# An antibody interface on a GrlR family regulatory protein

The binder covers a patch of strands and loops on a GrlR family regulatory protein from Achromobacter. The surface is largely nonpolar and rich in proline, with an aspartate, an arginine and a glutamine among its polar features. The binder is an antibody Fv, numbered sequentially along each chain. All structures and outcomes here are predictions from a structural model, plausible but untested by experiment.

Target sequence: MLNGLWHLVFQVPGDHGGGAVVIDGGKALGGDAACTYIGKITEQDGEVSGELAIRYVNRAFPPLIPQLPNYTVVVIGRLDGKSLKLVGTLPGVPGAPEISITGTKHTDL

Starting design: VH: EVQLVESGGGLVQPGGSLRLSCAASGFTVSYSTMSWVRQAPGKGLEWVASILLWLRIIDYADSVKGRFTISADTSKNTAYLQMNSLRAEDTAVYYCARTKFFNAAMDLWGQGTLVTVSS VL: DIQMTQSPSSLSASVGDRVTITCRASQDIDYELAWYQQKPGKAPKLLIYSARILQSGVPSRFSGSGSGTDFTLTISSLQPEDFATYYCQQYYSNPKTFGQGTKVEIK

Predicted starting complex, target first:
Amino acid sequence: MLNGLWHLVFQVPGDHGGGAVVIDGGKALGGDAACTYIGKITEQDGEVSGELAIRYVNRAFPPLIPQLPNYTVVVIGRLDGKSLKLVGTLPGVPGAPEISITGTKHTDL
Amino acid sequence: EVQLVESGGGLVQPGGSLRLSCAASGFTVSYSTMSWVRQAPGKGLEWVASILLWLRIIDYADSVKGRFTISADTSKNTAYLQMNSLRAEDTAVYYCARTKFFNAAMDLWGQGTLVTVSS
Amino acid sequence: DIQMTQSPSSLSASVGDRVTITCRASQDIDYELAWYQQKPGKAPKLLIYSARILQSGVPSRFSGSGSGTDFTLTISSLQPEDFATYYCQQYYSNPKTFGQGTKVEIK
């Protein structure tokens, strides 16, 4: 079940970041110390897709991606129980890496 | 397990050239900002150049513009500093450093390689 | 260019002392400041980034504060292994610039 509070880990080779998101009825709201995440994440038959707008809002902390404070991430992947495994891509940013995203459900809604 | 190893330093006459290499392991140079920072004997740290391949951002200190070229080879996971028209004031230990994809800090430094420019 | 001015240039302190090093930027750099420790013959080591965030593996006796133009590195209880030179560095804009360094000597 996709609805819930999710802890997220973002990974590229040799590096990682983290955040959290609440997903409720396809709406996703979350953030980290510096950025907010707002968008849609939906599921059908275990297949997950969506997109999030990432906005740099708390200037007391570095943005999640230093040279890219504001962007959209498109995600696809799978839900398995309380686990999410997603690949994120950054449309409109040529040469950007795919970002591995793993989620663990902390709380049901 | 992540590391940087510099090589290519040595003694060179004024006006000469050297190419420094910075081999990376445990991460991908194309998604990190790779920088060269130098330290003259008994002096502080001076940023020299940086490259971020995936955004095509390259910058140089004014003191080296037109003489030094930073580059990277993704197939070898290595950054380079081509140093031309060397001057005595370029004598320093040259460190390479990376800034992570997530965060804006130089969290990984190599051991440094000494460049001596002497007539 | 953004000039970074550290104070003091050097200091002597005893084990257990609280040590404070300041760094002033010539213009507002928000929180885009790092602190490094360098021991003789070694590469710099990142202690703090974003003015306040402790790098993983760095002892909790190190802390950073400040924003804008005035920044502080504090060692709450100086240890023998803290003998080193400390540098601040702005990464707000190119050229990236370092302070001139503060040498901490253990009495």

Each variant is made from, and compared with, the working design, meaning the best one so far.

## CDR-H3 and its neighbouring loops

Problem 1. Heavy-chain Gly26 grazes target Pro13 and Gly14, and heavy-chain Lys100 lies against target Asp15. Heavy-chain Phe101 sits among target Val12, Ile65, Pro97 and Ile99, its backbone hydrogen-bonded to Asp15. What does heavy-chain Gly26Val + Lys100Arg + Phe101Lys do?

Solution. Predicted affinity falls, and the starting design stays. The variant cannot be placed reliably on the target. Putting a charged lysine into a nonpolar site is a likely cost, though any of the mutations may contribute.

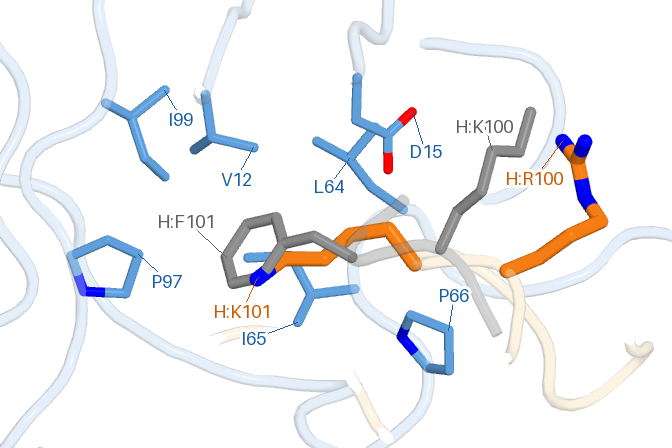
Heavy-chain Lys100Arg + Phe101Lys overlaid on the earlier pose near target Val12, Asp15 and Ile65, with old side chains gray, new ones orange and target residues blue. Dashes in these pictures mark polar contacts in a single prediction; the description keeps to bonds found in a majority of the models.

Problem 2. Heavy-chain Arg98 lightly touches target Gly14, while heavy-chain Asn103 skims target Pro62, Pro63, Leu64 and Pro66. How does heavy-chain Arg98Leu + Asn103Leu fare?

Solution. The modelled interface deteriorates. No dependable pose emerges, and such faint original contacts do not explain the loss. These polar residues may help shape CDR-H3.

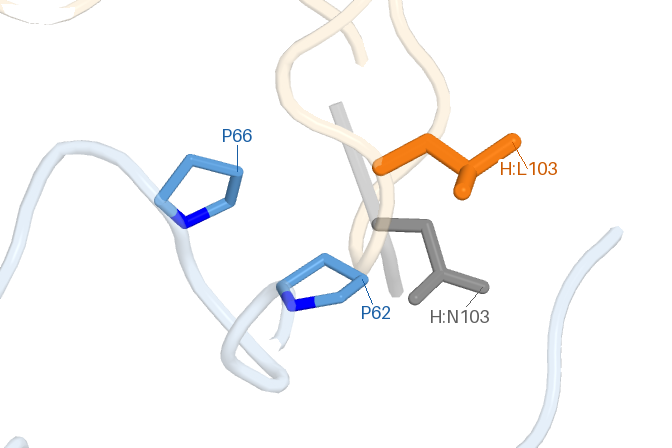
Heavy-chain Asn103Leu beside target Pro62 and Pro66.

Problem 3. Heavy-chain Trp54, in CDR-H2, spans target Ile65, Leu68, Val93 and Gly95 through Pro97. Heavy-chain Phe101 occupies its nonpolar site, and light-chain Tyr31 meets target Ala60. What follows from heavy-chain Trp54Tyr + Phe101Lys with light-chain Tyr31Phe?

Solution. The combination is predicted to be damaging. Its contacts are uncertain, but lysine again replaces a ring in oily surroundings, and tyrosine may cover less surface than tryptophan.

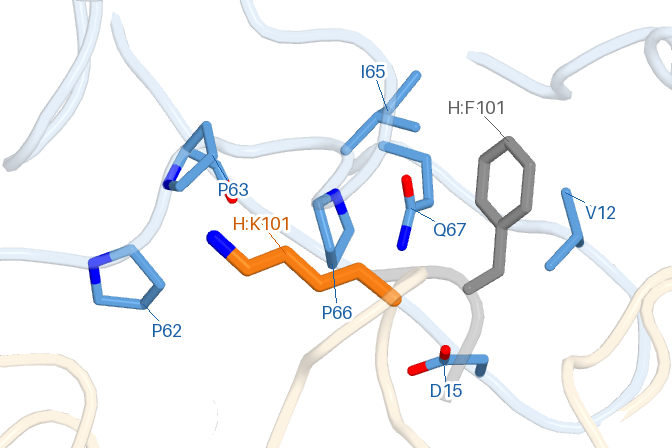
Heavy-chain Phe101Lys overlaid on the earlier pose, with target Val12, Asp15 and Ile65.

Problem 4. Heavy-chain Leu52, in CDR-H2, rests on target Gln67, and heavy-chain Lys100 on target Asp15. What is the effect of heavy-chain Leu52Val + Lys100Gly?

Solution. Predicted affinity rises sharply, and this becomes the working design. Both smaller residues only brush their partners, while heavy-chain Trp54 gains contact with target Gln67 and heavy-chain Ala104 with target Pro62. Glycine may let CDR-H3 settle more comfortably, although neither mutation is tested alone.

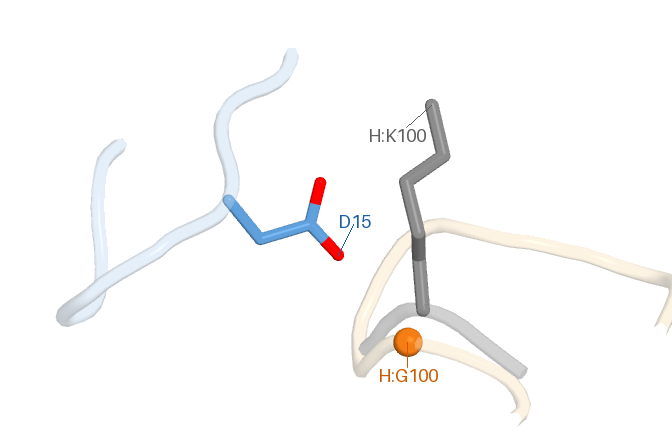
Heavy-chain Lys100Gly beside target Asp15.

Problem 5. Heavy-chain Phe101 still contacts target Val12, Ile65, Pro97 and Ile99, and light-chain Tyr49, a framework residue, lies against target Pro62. What happens with heavy-chain Phe101Ser + light-chain Tyr49His?

Solution. The modelled interaction gets much weaker, and the binding geometry is unresolved. Serine is probably too small and polar to replace the phenyl ring, and histidine may cover the proline less well.

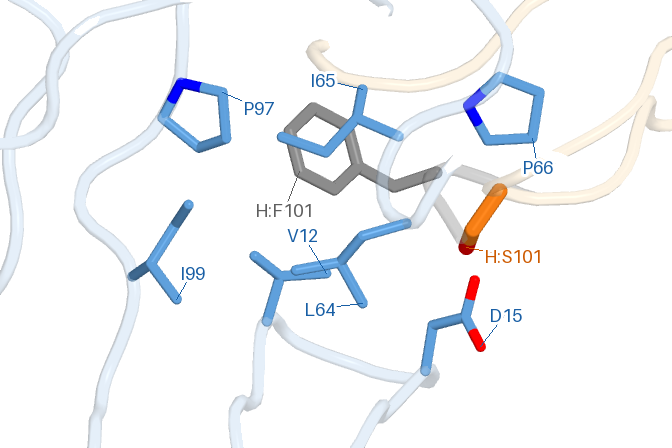
Heavy-chain Phe101Ser overlaid on the earlier pose among target Val12, Ile65, Pro97 and Ile99.

Problem 6. Heavy-chain Phe101 has those same partners, and heavy-chain Asn103 now grazes target Asp15 and Pro66. How does heavy-chain Phe101Tyr + Asn103Leu compare?

Solution. Predicted affinity is far lower, with no trustworthy pose to inspect. The nonpolar site may reject even an added hydroxyl, but heavy-chain Asn103Leu also appears in an earlier loss and could share the blame.

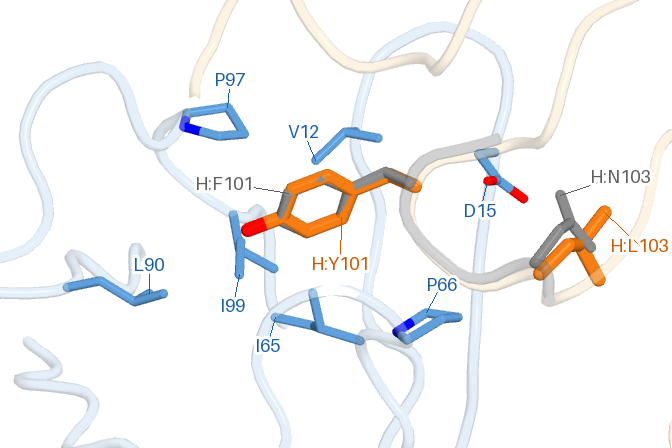
Heavy-chain Phe101Tyr + Asn103Leu near target Val12, Asp15, Ile65 and Pro66.

Problem 7. Heavy-chain Phe102 nestles among target Phe10, Gln11, Val12, Asp15, His16, Leu64 and Ile65, with a backbone hydrogen bond to Asp15. Light-chain Ser50 contacts target Pro62. What does heavy-chain Phe102Asp + light-chain Ser50Arg do?

Solution. The modelled interface deteriorates badly. The new contacts cannot be assigned, but aspartate would remove a broad nonpolar contact and bring negative charge near target Asp15. The arginine may also crowd target Pro62.

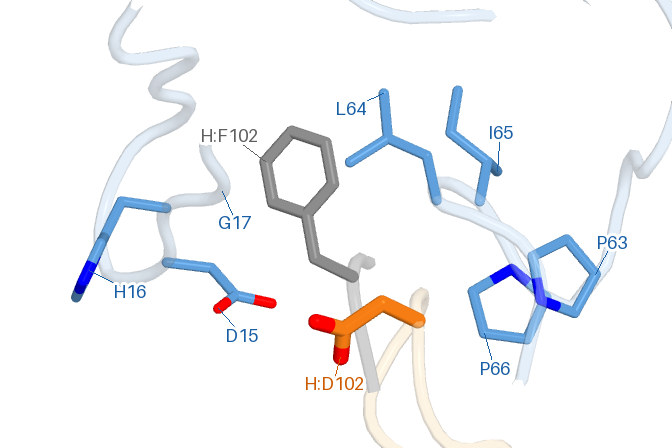
Heavy-chain Phe102Asp overlaid on the earlier pose near target Asp15, His16, Leu64 and Ile65.

Problem 8. Heavy-chain Phe101 and Phe102 both reach target Val12, Asp15 and Ile65. Light-chain Arg52 touches target Ala60 and hydrogen-bonds to its backbone. What comes of heavy-chain Phe101Tyr + Phe102Leu with light-chain Arg52Gln?

Solution. Predicted affinity falls steeply, and the model finds no convincing arrangement. Both heavy-chain mutations are fairly conservative, which hints that exact shape matters here, though the lost arginine may also count.

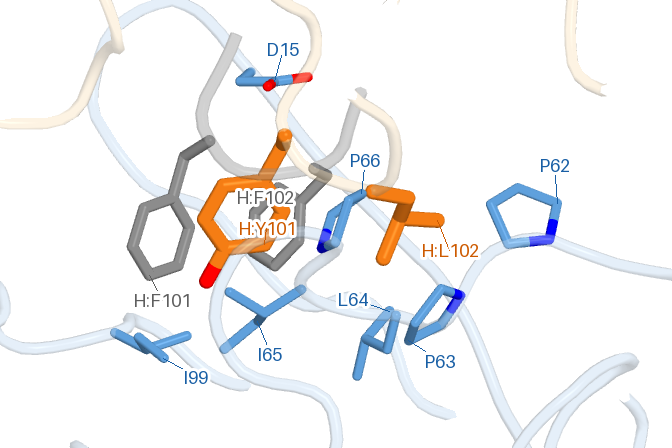
Heavy-chain Phe101Tyr + Phe102Leu overlaid on the earlier pose near target Asp15, Leu64, Ile65 and Ile99.

## The flanks of CDR-H3, with CDR-H1 and CDR-L1

Problem 9. Heavy-chain Phe27 makes glancing contact with target Pro13 and Gly14, as heavy-chain Asn103 does with target Asp15 and Pro66. How does heavy-chain Phe27Leu + Asn103His fare?

Solution. The pair is predicted to be tolerated, with essentially no change, and is not carried forward. Leucine keeps the faint contacts, histidine hydrogen-bonds to target Asp15, and heavy-chain Tyr31 gains target Pro13. The added bond may only repay the cost of displacing water.

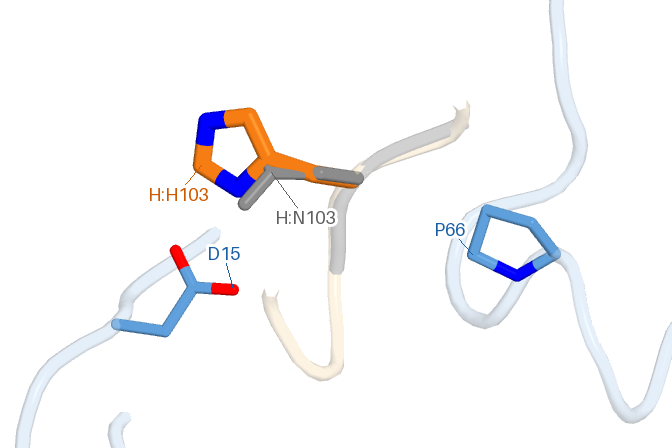
Heavy-chain Asn103His beside target Asp15 and Pro66.

Problem 10. In the working design, heavy-chain Arg98 hydrogen-bonds to the backbone of target Gly14, and heavy-chain Ala104 meets target Pro62. What follows from heavy-chain Arg98Trp + Ala104Val?

Solution. The modelled interaction gets weaker. Tryptophan loses the hydrogen bond, while valine reaches both target Pro62 and Pro66. Some contacts form elsewhere, but heavy-chain Trp54, Phe101 and Phe102 lose target Val93, Ile99 and Gln11 respectively. The extra bulk may shift these rings from their seats.

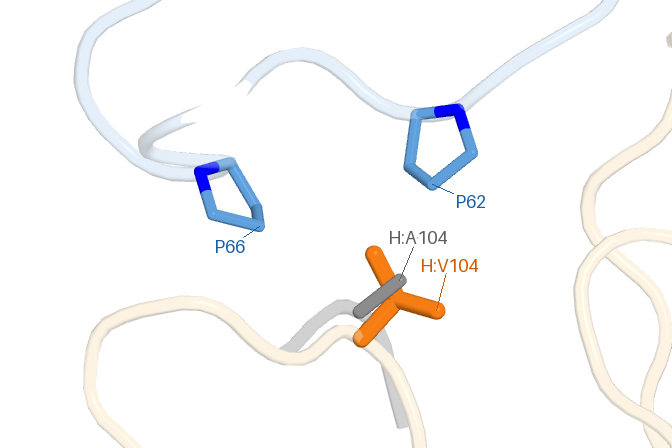
Heavy-chain Ala104Val beside target Pro62 and Pro66.

Problem 11. Heavy-chain Asn103 skims target Asp15 and Pro66, and light-chain Tyr31 lies across target Arg59 and Ala60. What is the effect of heavy-chain Asn103Ser + light-chain Tyr31Leu?

Solution. The modelled interface improves, and both mutations join the working design. Serine keeps the light contacts, leucine retains only target Ala60, and heavy-chain Asp107 now lies near the like-charged target Asp15. These contacts do not explain the gain.

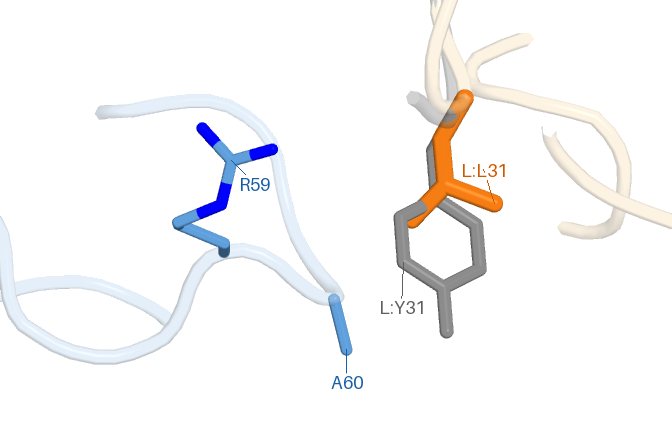
Light-chain Tyr31Leu beside target Arg59 and Ala60.

## The aromatic centre and CDR-L2

Problem 12. Heavy-chain Phe27 now rests on target Gly14, and heavy-chain Trp54 covers target Ile65, Gln67, Gly95 and Ala96. What happens with heavy-chain Phe27Asn + Trp54Met?

Solution. Predicted affinity is much lower. Asparagine only grazes target Pro13, while methionine keeps target Gly95 and Ala96 but trades Ile65 and Gln67 for Leu68 and Val93. Heavy-chain Ser103 gains a hydrogen bond to target Asp15. A flexible side chain may replace the broad indole poorly, and losing the phenylalanine may unsettle CDR-H1.

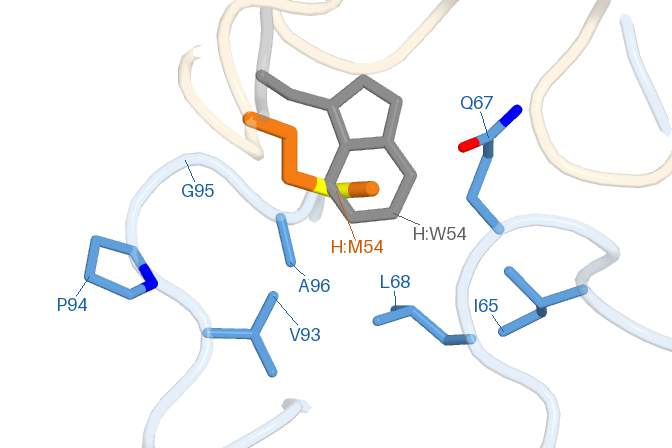
Heavy-chain Trp54Met among target Ile65, Gln67, Leu68, Val93 and Ala96.

Problem 13. In CDR-L2, light-chain Arg52 now has no consistent partner, and light-chain Ile53 touches target Phe61. How does light-chain Arg52Phe + Ile53Leu compare?

Solution. This variant is predicted to be damaging. Both new side chains contact target Phe61, and leucine also reaches target Pro62, so the contacts leave the loss unexplained. More nonpolar contact need not mean a better fit.

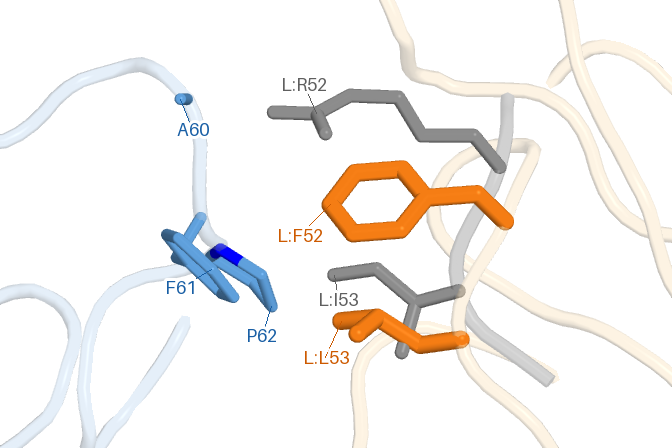
Light-chain Arg52Phe + Ile53Leu near target Ala60, Phe61 and Pro62.

Problem 14. Heavy-chain Gly100 brushes target Asp15, and heavy-chain Phe102 sits between the target strands and target Leu64 and Ile65. What does heavy-chain Gly100Ser + Phe102Leu do?

Solution. The modelled interaction gets far weaker, leaving the pose in doubt. Leucine may fail to fill a space suited to a flat ring, as in the earlier variant carrying it, and serine may restrict a bend that glycine allows.

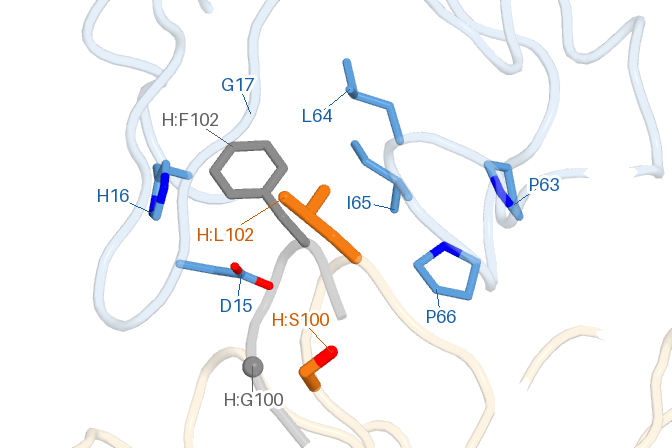
Heavy-chain Gly100Ser + Phe102Leu near target Asp15, His16, Leu64 and Ile65.

## The rim and its links to the centre

Problem 15. Heavy-chain Tyr31 lies against target Pro97, light-chain Asp30 forms a salt bridge with target Arg59, and light-chain Tyr49 covers target Pro62. What comes of heavy-chain Tyr31Arg with light-chain Asp30Ser + Tyr49Asp?

Solution. Predicted affinity falls a long way, and the variant has no well-defined placement. Aromatic rings stack well on proline, so swapping both tyrosines for charged residues is probably costly, as may be losing the salt bridge.

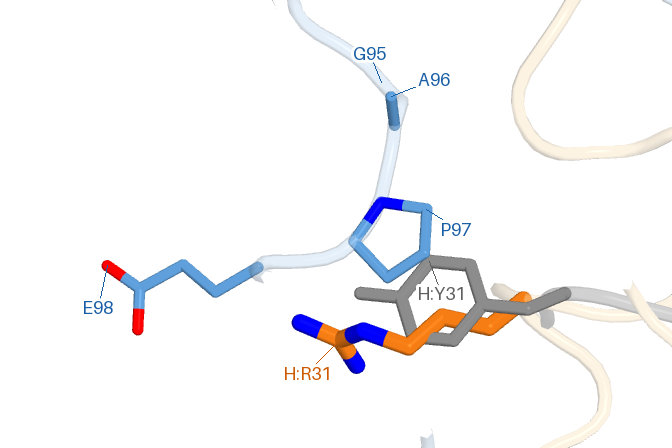
Heavy-chain Tyr31Arg near target Ala96, Pro97 and Glu98.

Problem 16. Heavy-chain Thr28, in CDR-H1, just reaches target Pro13, while heavy-chain Phe102 fills its site by target Phe10, His16 and Leu64. How does heavy-chain Thr28Arg + Phe102Thr fare?

Solution. The pair is predicted to be severely damaging, and its contacts cannot be read with confidence. Threonine probably leaves much of the ring's space empty, though the arginine's effect cannot be separated.

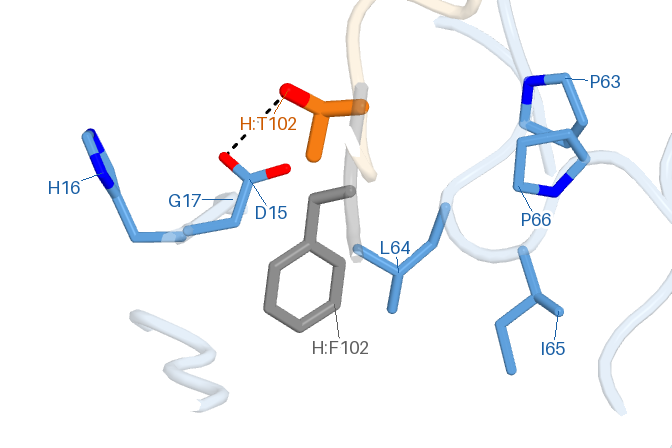
Heavy-chain Phe102Thr near target Asp15, His16, Leu64 and Ile65.

Problem 17. Light-chain Asp30 pairs with target Arg59, and light-chain Tyr49 rests on target Pro62. What follows from light-chain Asp30Gln + Tyr49Lys?

Solution. The modelled interface deteriorates greatly. Glutamine hydrogen-bonds to target Arg59, lysine finds no lasting partner, and heavy-chain Asp107 is no longer close to target Asp15. Losing the charge pair and the cover over the proline probably outweighs any relief of repulsion.

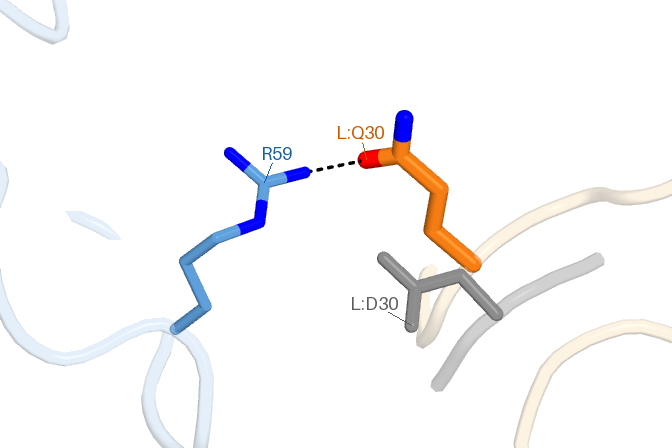
Light-chain Asp30Gln beside target Arg59.

Problem 18. Heavy-chain Thr28 and Val52 lightly touch target Pro13 and Gln67 respectively, and heavy-chain Ile57 has no regular partner. What is the effect of heavy-chain Thr28Ile + Val52Leu + Ile57Lys?

Solution. Predicted affinity is higher, and this becomes the working design. Heavy-chain Ile28 and Tyr31 both settle against target Pro13, the restored leucine meets target Gln67, and lysine makes no stable contact. Heavy-chain Trp54 gives up target Gln67 and Gly95. Fuller packing at the rim is a plausible cause. The return of leucine also suggests that heavy-chain Lys100Gly drives the earlier large gain.

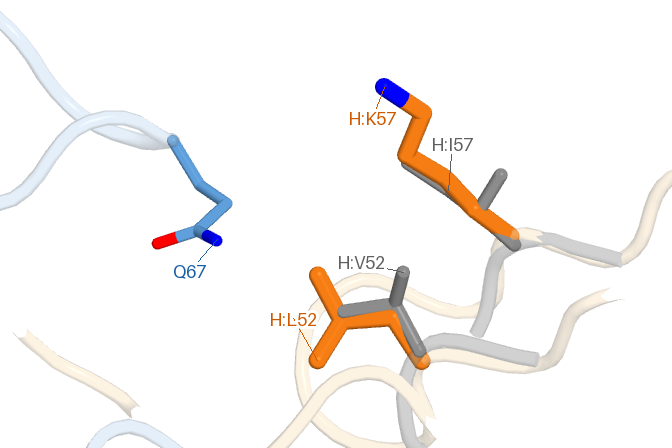
Heavy-chain Val52Leu + Ile57Lys beside target Gln67.

## The whole interface

The best design overall carries heavy-chain Thr28Ile + Ile57Lys + Lys100Gly + Asn103Ser and light-chain Tyr31Leu. Its interface is modelled with confidence, and its predicted affinity is far higher than at the start.

Final design: VH: EVQLVESGGGLVQPGGSLRLSCAASGFIVSYSTMSWVRQAPGKGLEWVASILLWLRKIDYADSVKGRFTISADTSKNTAYLQMNSLRAEDTAVYYCARTGFFSAAMDLWGQGTLVTVSS VL: DIQMTQSPSSLSASVGDRVTITCRASQDIDLELAWYQQKPGKAPKLLIYSARILQSGVPSRFSGSGSGTDFTLTISSLQPEDFATYYCQQYYSNPKTFGQGTKVEIK

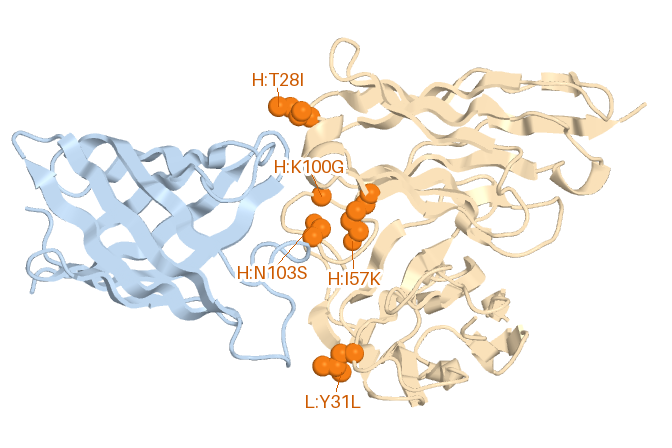
The final complex, with the target pale blue, the binder pale orange and side chains that differ from the start as orange spheres.

The predictions favor a centre built on heavy-chain Phe101 and Phe102, whose rings cover the surface around target Val12 and Ile65 while their backbones hydrogen-bond to target Asp15. Every variant replacing either ring fares worse, although always alongside other mutations. Nearby, the favored designs have small residues at heavy-chain positions 100, 103 and 104, and keep heavy-chain Arg98 for the backbone of target Gly14.

Around that centre, the predictions favor heavy-chain Trp54 against target Leu68, Val93 and Ala96, and aromatic or aliphatic cover for the target's prolines: heavy-chain Ile28 and Tyr31 at Pro13, the same tyrosine at Pro97, and light-chain Tyr49 at Pro62. Aliphatic light-chain Leu31 and Ile53 suit target Ala60 and Phe61. Light-chain Asp30 seems worth keeping, though its salt bridge is not among the final contacts. The predictions disfavor charged or small polar replacements for the contacting aromatics, extra bulk at the base of CDR-H3, and contacts added at the expense of the central rings' fit.